# Nanobody side chains at a helical patch on QueD

The target was QueD from Sphingomonas, a protein of queuosine biosynthesis; the sequence used may be only one domain of it.

Target sequence: MRVMVCGSFTATHSCVEGHPHQHEWHVTAWFDALARADARLHRAALDTLLARLDGTTLPADADWNEDIAKQIGLLCNCVKVRVWRQADRLGCEWRPPCSTASS

The site was mostly helical, taking in target Ala45, Thr48, Leu49, Arg52 and Leu53, along with Ile68, Gln71, Ile72, Leu74, Leu75 and Cys76. A loop contributed Leu58, Pro59, Asp61 and Ala62. The binder was a 119-residue nanobody, numbered here sequentially along the chain rather than by an antibody scheme.

Starting nanobody: EVQLQESGGGLVQAGGSLRLSCAASGRTPWLDSMGWFRQAPGKEREFVAEIKLIVGPTYYADSVKGRFTISRDNAKNTVYLQMNSLKPEDTAVYYCAARLVSNLSKRYWGQGTQVTVSS

Predicted structure:
């Protein structure tokens, strides 16, 4: 069973030599869950990470939608992450890489 | 880049307790894990404890299970090592370590804090 958890955070990134730009990222994360109690744990994990991001300045080499989605997915053990910037109408999805071991 | 600053080391009698702290700065939103290693004179650096900062378990070396507890305060980007029932063999320099989610094969290290347990 997959569960979906949503949240958002606002952070600043500096484009090269440009003014700092504050953006709101909307995050949707999907998790594999065995029971409804798992959904609360997954929500808590996402909320913890988004609270750490909120109000911060993101590193310039890790502030692209792709980087944000990937890192959220890895940190929270998501099966899928979508990030969306409504003001720009831009976003991306991330999924963990498939295991294709050659053995 | 991640910078780590340990504190809380010192001299303590056997059976006593001590709490170490490690504060992280830099790319802290993307930290995967933080933990502690120790190095006694003439020995290799050995694992003590590790905690996943968002989701995941805590890990302990067998020699410290039941006596040491690792915990975190994500709001302060800080982890703690509560060391109870200290023994002389716990005497070592204790190093904080951290890993970024982007490269789990690299550890960032603090400068270490001395813990000395006297009989």

All structures and binding effects below were predicted by computation, and none was measured in an experiment. In each round, a script made one change to the best design so far, called the reference, and the variant was compared with it.

## CDR1 against the helices and loop

In round 1, changing binder Asp32 to Gln was predicted to leave binding about the same. The aspartate only grazed target Leu75, whereas the longer, uncharged glutamine packed against it. That added contact brought no clear benefit, and the starting design remained the reference.

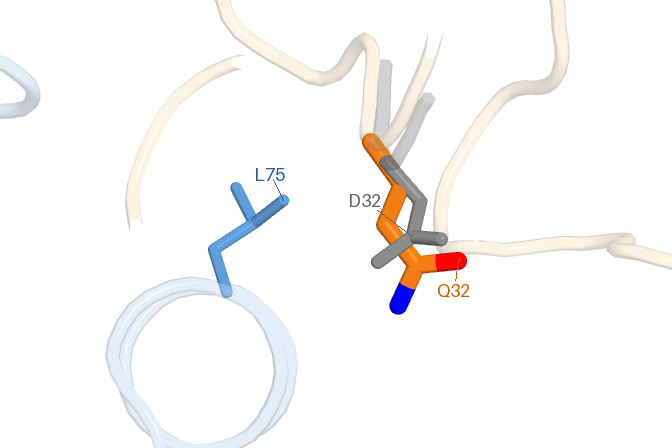
Binder Asp32 to Gln beside target Leu75, with the old side chain in gray, the new one in orange and target residues in blue. These views use one predicted model apiece and draw its polar contacts as dashes; a bond that most other predictions lack is treated as absent in the text.

Round 2 changed binder Trp30 to Phe, with no appreciable effect on expected affinity. The tryptophan lay against target Leu53, Ile68, Gln71, Ile72 and Leu75. Phenylalanine kept Leu53 and Gln71 but exchanged the others for Leu58, Pro59 and Ala62 in the loop. A smaller aromatic ring apparently found a comparable fit in this largely nonpolar area. The reference kept its tryptophan.

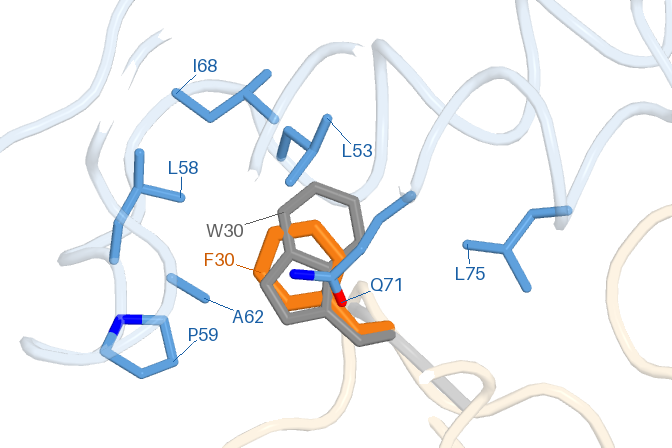
Binder Trp30 to Phe among target Leu53, Leu58, Pro59, Ala62, Ile68, Gln71 and Leu75.

With binder Trp30 changed to Met in round 3, the modelled interface deteriorated sharply. The variant could not be placed reliably on the target, so there were no new contacts to inspect. Methionine is hydrophobic but thin and flexible, and it probably could not replace a flat ring spanning target Leu53 and Leu75.

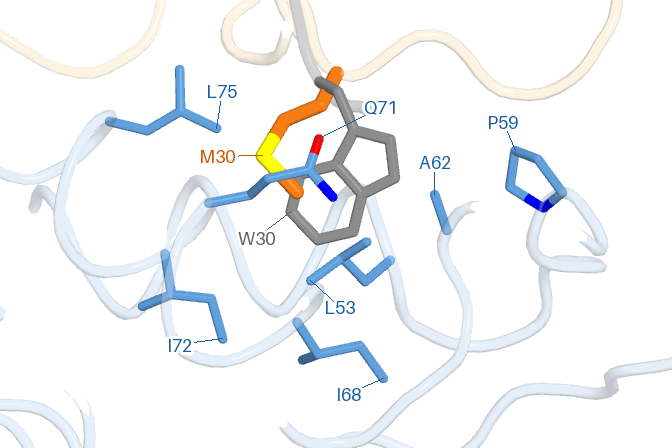
Binder Trp30 to Met, overlaid on the earlier pose, near target Leu53, Ile68, Gln71, Ile72 and Leu75.

Binder Trp30 to Pro, in round 4, was predicted to impair binding severely. Again no dependable binding arrangement emerged. Proline has little reach toward the target residues that tryptophan covered, and a second proline directly after binder Pro29 may also have constrained the loop. Neither this change nor the methionine was kept.

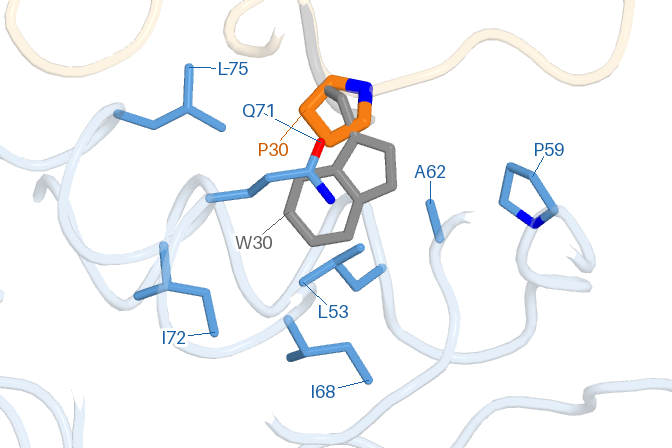
Binder Trp30 to Pro, superimposed on the earlier pose, facing target Leu53, Ile68, Gln71, Ile72 and Leu75.

Round 5 took binder Leu31 to Gln, and the modelled interface held roughly steady. Both side chains only brushed target Arg52 and Leu75, although binder Ile54 lost its packing against Arg52 in the variant. In this design, position 31 seemed peripheral enough to accept a polar residue. The reference was unchanged.

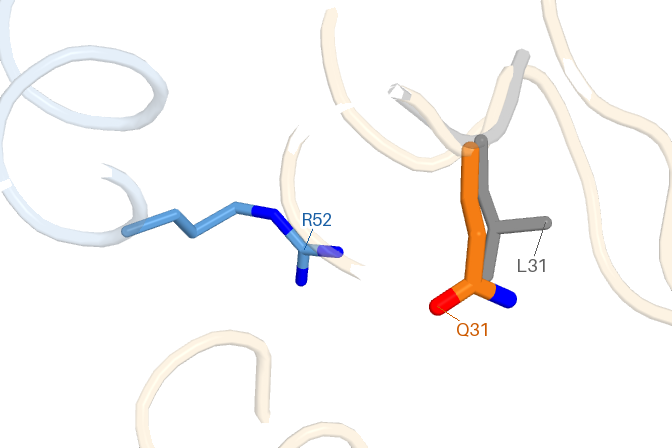
Binder Leu31 to Gln near target Arg52.

Changing binder Thr28 to Leu in round 6 made little difference to predicted binding. Either residue hydrogen-bonded to target Arg52 through its backbone, which may explain why the side chain mattered so little. Binder Leu31 also gained a backbone hydrogen bond to Arg52, without a clear overall benefit. Thr28 stayed.

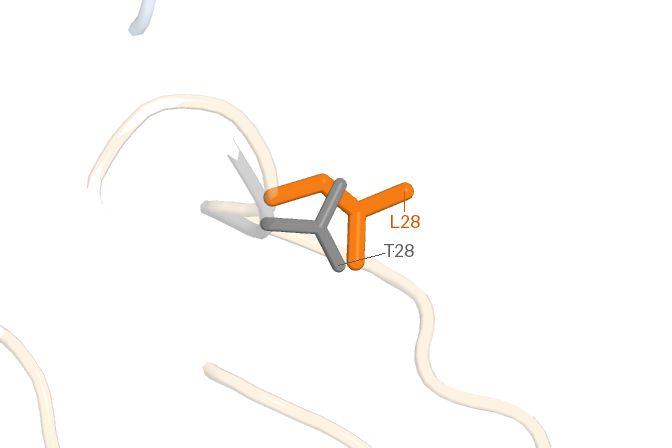
Binder Thr28 to Leu, with no target residue near enough to be drawn.

## CDR2 beside target Leu49 and Cys76

In round 7, binder Ile54 to Val was expected to leave affinity much as it was. Isoleucine packed against target Ala45, Leu49, Arg52, Leu75 and Cys76, while valine, one carbon smaller, retained Ala45, Leu49 and Leu75. Elsewhere in the binder, Leu31 gained a backbone hydrogen bond to target Arg52, and framework Asn74 lost contact with target Thr48. Valine shares isoleucine's branching at the beta carbon, which probably preserved the core of the fit. The reference kept Ile54.

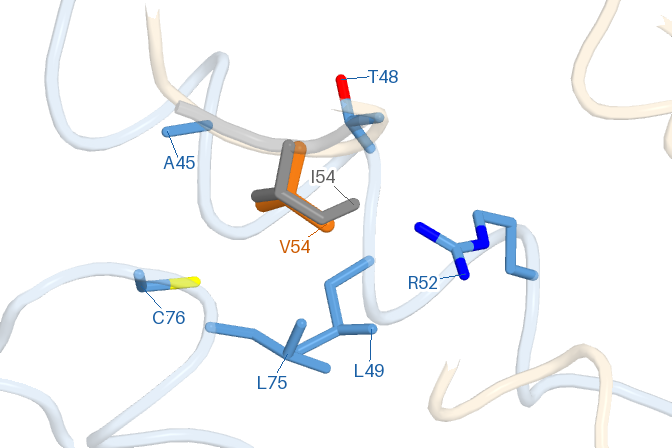
Binder Ile54 to Val among target Ala45, Thr48, Leu49, Arg52, Leu75 and Cys76.

Round 8 changed binder Val55 to Thr, which was predicted to strengthen binding. Both residues packed against target Cys76, so the contacts did not explain the gain. Threonine has nearly the shape of valine, with a hydroxyl in place of a methyl group, and might be more comfortable at a partly exposed edge. The Thr55 design became the reference.

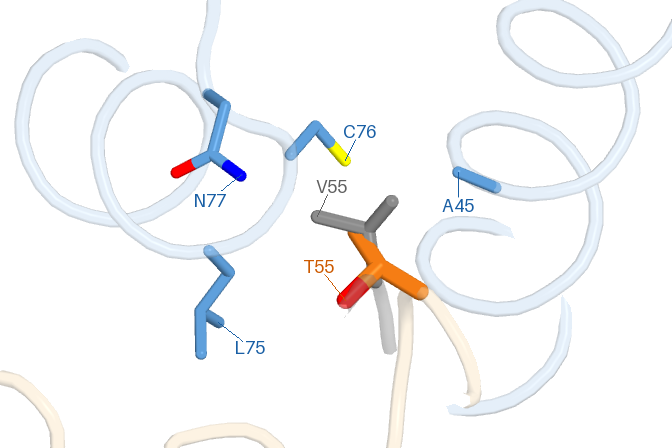
Binder Val55 to Thr near target Ala45, Leu75, Cys76 and Asn77.

## CDR1 and CDR3 from target Arg52 to Leu75

Binder Trp30 to Asp, in round 9, was expected to reduce affinity greatly. In the current reference, tryptophan rested on target Leu53, Pro59, Gln71 and Leu75; with aspartate, the complex had no trustworthy pose. A short, charged side chain would cover little of this surface and be costly to withdraw from water. The change was discarded.

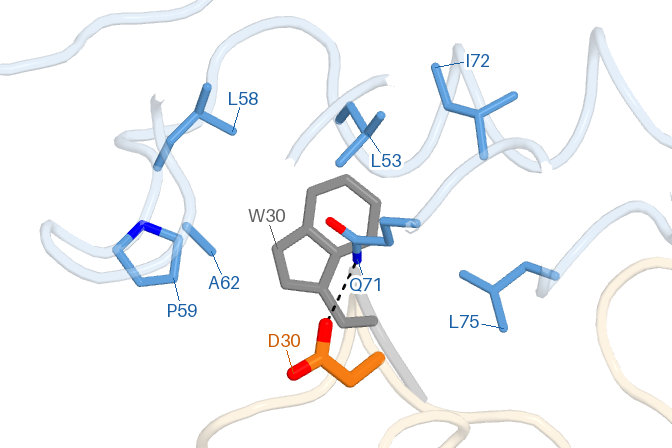
Binder Trp30 to Asp, laid onto the earlier pose, near target Leu53, Pro59, Gln71 and Leu75.

Round 10 changed binder Arg107 to Tyr, and predicted binding was essentially unaffected. Neither residue made a consistent contact with the target. This CDR3 position appeared to lie outside the interface, where trading a positive charge for an aromatic ring had little to act on. Arg107 remained.

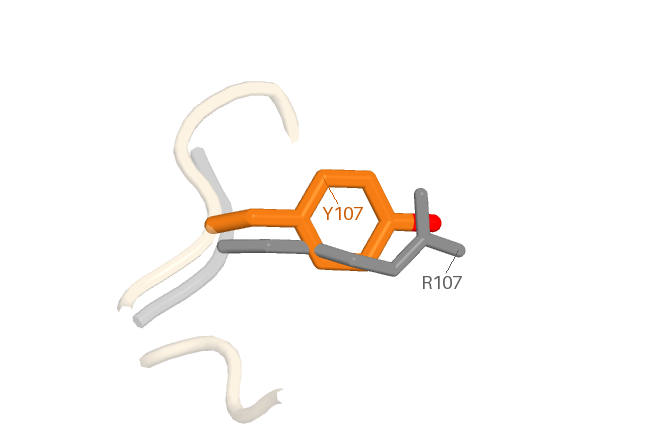
Binder Arg107 to Tyr, with no target residue within drawing range.

When binder Trp30 was changed to Leu in round 11, the modelled interface deteriorated drastically. The packing against target Leu53, Pro59, Gln71 and Leu75 gave way to an uncertain placement, and the change was dropped. Leucine and methionine together suggested that hydrophobicity alone was insufficient. Of the replacements tried, only phenylalanine was tolerated, pointing to a need for a broad aromatic face.

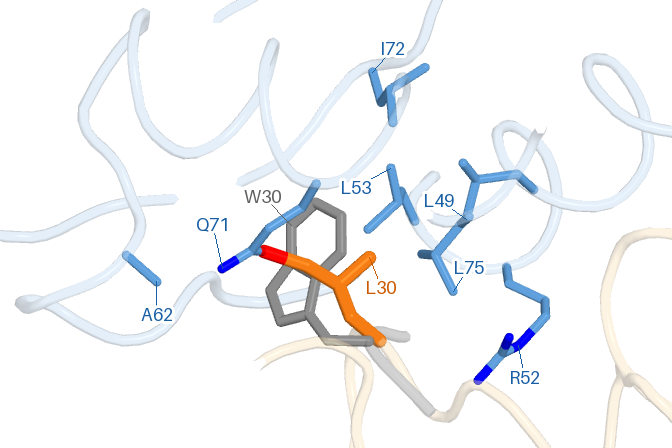
Binder Trp30 to Leu, overlaid on the earlier pose, with target Leu49, Arg52, Leu53, Ala62, Gln71, Ile72 and Leu75.

In round 12, binder Pro29 to Ala was expected to enhance affinity. Proline in the reference packed against target Leu53, whereas alanine packed against Pro59 and made a backbone hydrogen bond to Arg52. Its binder neighbors gained contacts too: Trp30 hydrogen-bonded to the backbone of target Ala62, the Leu31 backbone bonded to Arg52, and Asp32 packed against Leu75. Removing the proline ring plausibly let the whole loop settle more closely onto the site. Ala29 joined Thr55 in the new reference.

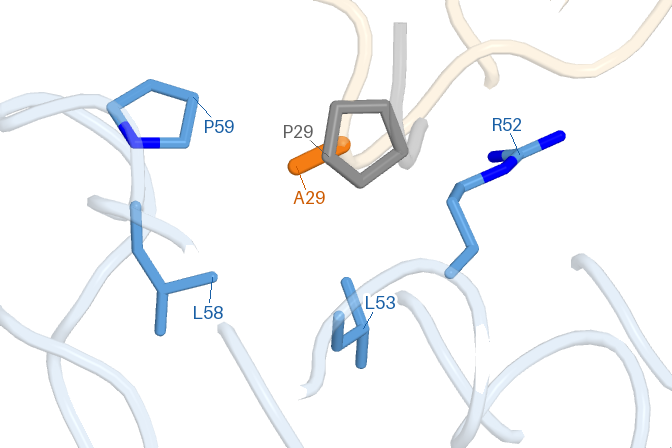
Binder Pro29 to Ala beside target Arg52, Leu53, Leu58 and Pro59.

Round 13 applied binder Leu31 to Gln to this reference, and the change was predicted to weaken binding substantially. The backbone hydrogen bond from position 31 to target Arg52 disappeared, leaving glutamine only skimming Arg52 and Leu75. Binder Ala29 lost both its bond to Arg52 and its packing on Pro59, and Asp32 came off Leu75. New hydrogen bonds from binder Asn74 and Asn77 to Arg52 did not compensate, and Leu31 was retained.

The same change had been neutral in round 5, when position 31 had no such backbone bond to lose. Leucine may have supported the loop arrangement that came with Ala29, so a substitution tolerated in one design needed testing again in the next.

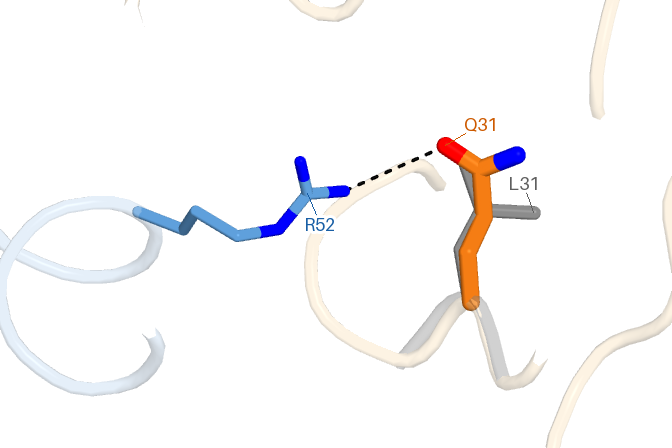
Binder Leu31 to Gln next to target Arg52.

Changing binder Ser102 to Asp in round 14 was predicted to improve binding. Serine lightly touched target Gln71, and aspartate made similarly faint contact with Gln71 and Ala62. No salt bridge or hydrogen bond appeared to account for the result, though an effect on the shape of CDR3 was possible. Asp102 was carried into the reference.

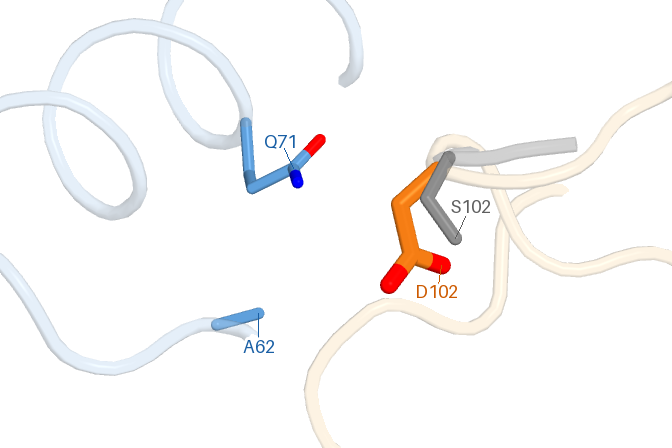
Binder Ser102 to Asp near target Ala62 and Gln71.

Round 15 changed binder Val101 to Phe, which was predicted to impair binding heavily. Valine sat against target Gln71, Leu74 and Leu75, but the phenylalanine variant yielded no credible docked position. The ring was probably too bulky for a spot so close to the helix, although no other size was tried here. Val101 stayed.

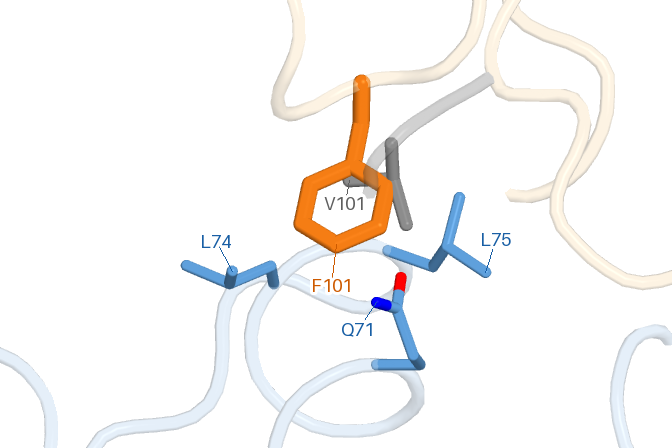
Binder Val101 to Phe, superimposed on the earlier pose, against target Gln71, Leu74 and Leu75.

## CDR2 and CDR1 around target Thr48 and Arg52

In round 16, binder Ile54 to Leu was expected to reduce affinity markedly. Isoleucine contacted target Ala45, Thr48, Leu49, Arg52, Leu75 and Cys76, of which leucine kept only Thr48, Leu49 and Leu75. The effects spread through the binder. Ala29 left target Pro59, and Trp30 traded its hydrogen bond to the Ala62 backbone for one to Gln71 while gaining contact with Ile72. Binder Asp102 also came close to the like charge of target Asp61.

Leucine is the same size as isoleucine but branches farther from the backbone. Since the smaller valine had been tolerated in an earlier reference, beta branching seemed to matter more than volume. The reference kept Ile54.

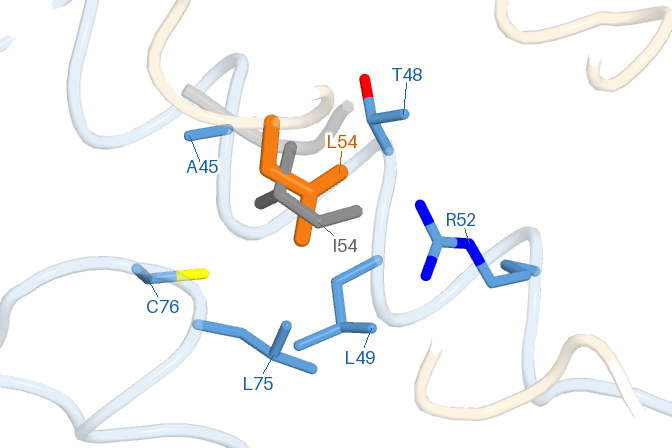
Binder Ile54 to Leu among target Ala45, Thr48, Leu49, Arg52, Leu75 and Cys76.

With binder Leu31 changed to Pro in round 17, the modelled interface deteriorated severely. Leucine's backbone had hydrogen-bonded to target Arg52, and the proline variant had no reliable pose at all. Proline restricts backbone angles and lacks an amide hydrogen, so it likely disturbed the same loop arrangement that glutamine had upset in round 13. It was not kept.

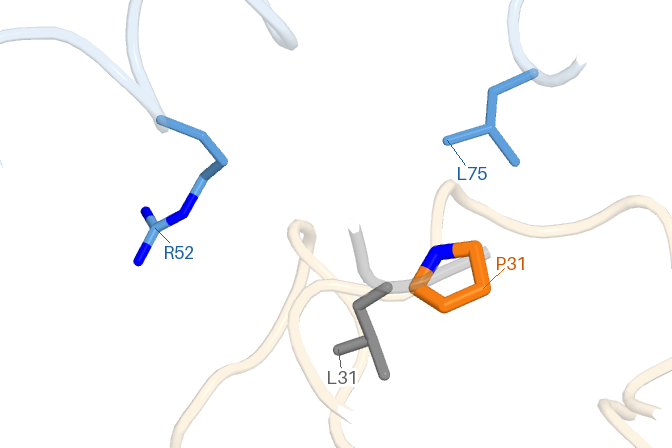
Binder Leu31 to Pro, laid onto the earlier pose, near target Arg52 and Leu75.

Round 18 changed the binder's own Leu53, in CDR2, to Pro, and this was predicted to weaken binding. Both residues made only glancing contact with target Thr48 and Arg52, but binder Asp32 and Ile54 each lost their packing against target Leu75. The proline probably acted indirectly, by reshaping the backbone that positioned Ile54. The reference stayed as it was.

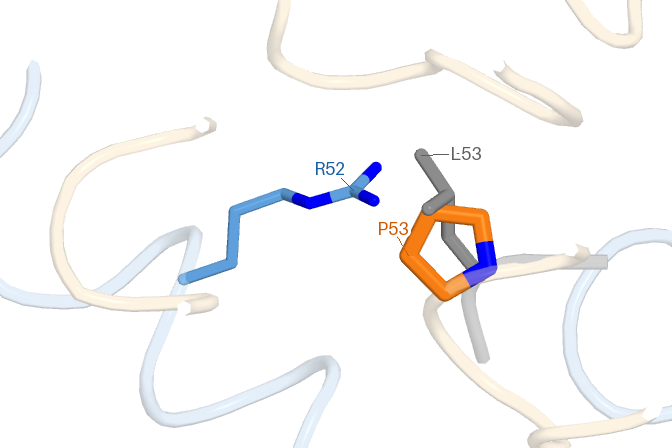
Binder Leu53 to Pro near target Arg52.

## The whole interface

The best design overall was the reference from round 14, which combined Val55 to Thr, Pro29 to Ala and Ser102 to Asp. It was predicted to bind far better than the starting nanobody, although confidence in its modelled interface was only moderate.

Final nanobody: EVQLQESGGGLVQAGGSLRLSCAASGRTAWLDSMGWFRQAPGKEREFVAEIKLITGPTYYADSVKGRFTISRDNAKNTVYLQMNSLKPEDTAVYYCAARLVDNLSKRYWGQGTQVTVSS

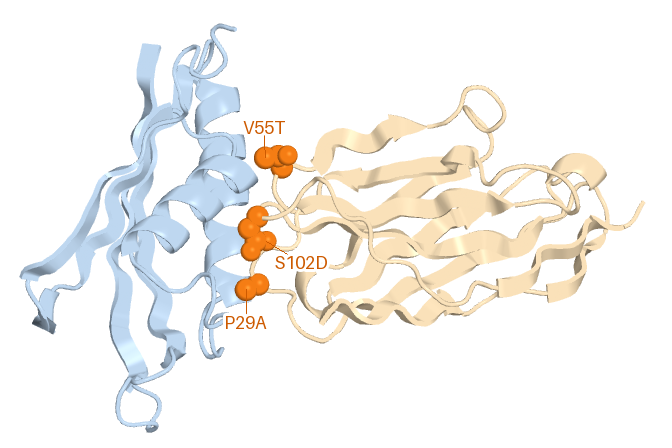
The whole final complex, with the target in pale blue, the binder in pale orange and the side chains that differ from the start as orange spheres.

The predictions favored three nonpolar anchors on the binder, all touching target Leu75. Position 30 needed an aromatic ring, Trp or Phe, reaching target Leu53, Pro59 and Gln71. Position 54 suited a beta-branched residue, Ile or Val, against target Ala45 and Leu49. Position 101 did well with a compact valine against target Gln71 and Leu74.

Around these anchors, the models favored a CDR1 with Ala29 and Leu31, whose backbones joined that of Thr28 in hydrogen-bonding to target Arg52. Binder Arg27 formed a salt bridge with target Asp61 in both the starting and final designs, but its importance was never tested. Thr55 beside target Cys76 and Asp102 near target Gln71 were also preferred, for reasons the contacts left unclear.

The predictions argued against nonaromatic residues at binder position 30, leucine at 54, phenylalanine at 101, proline at 31 or 53, and glutamine at 31 once Ala29 was present. Overall, they favored side chains shaped to the target's nonpolar patch, on loops able to present their backbone to Arg52.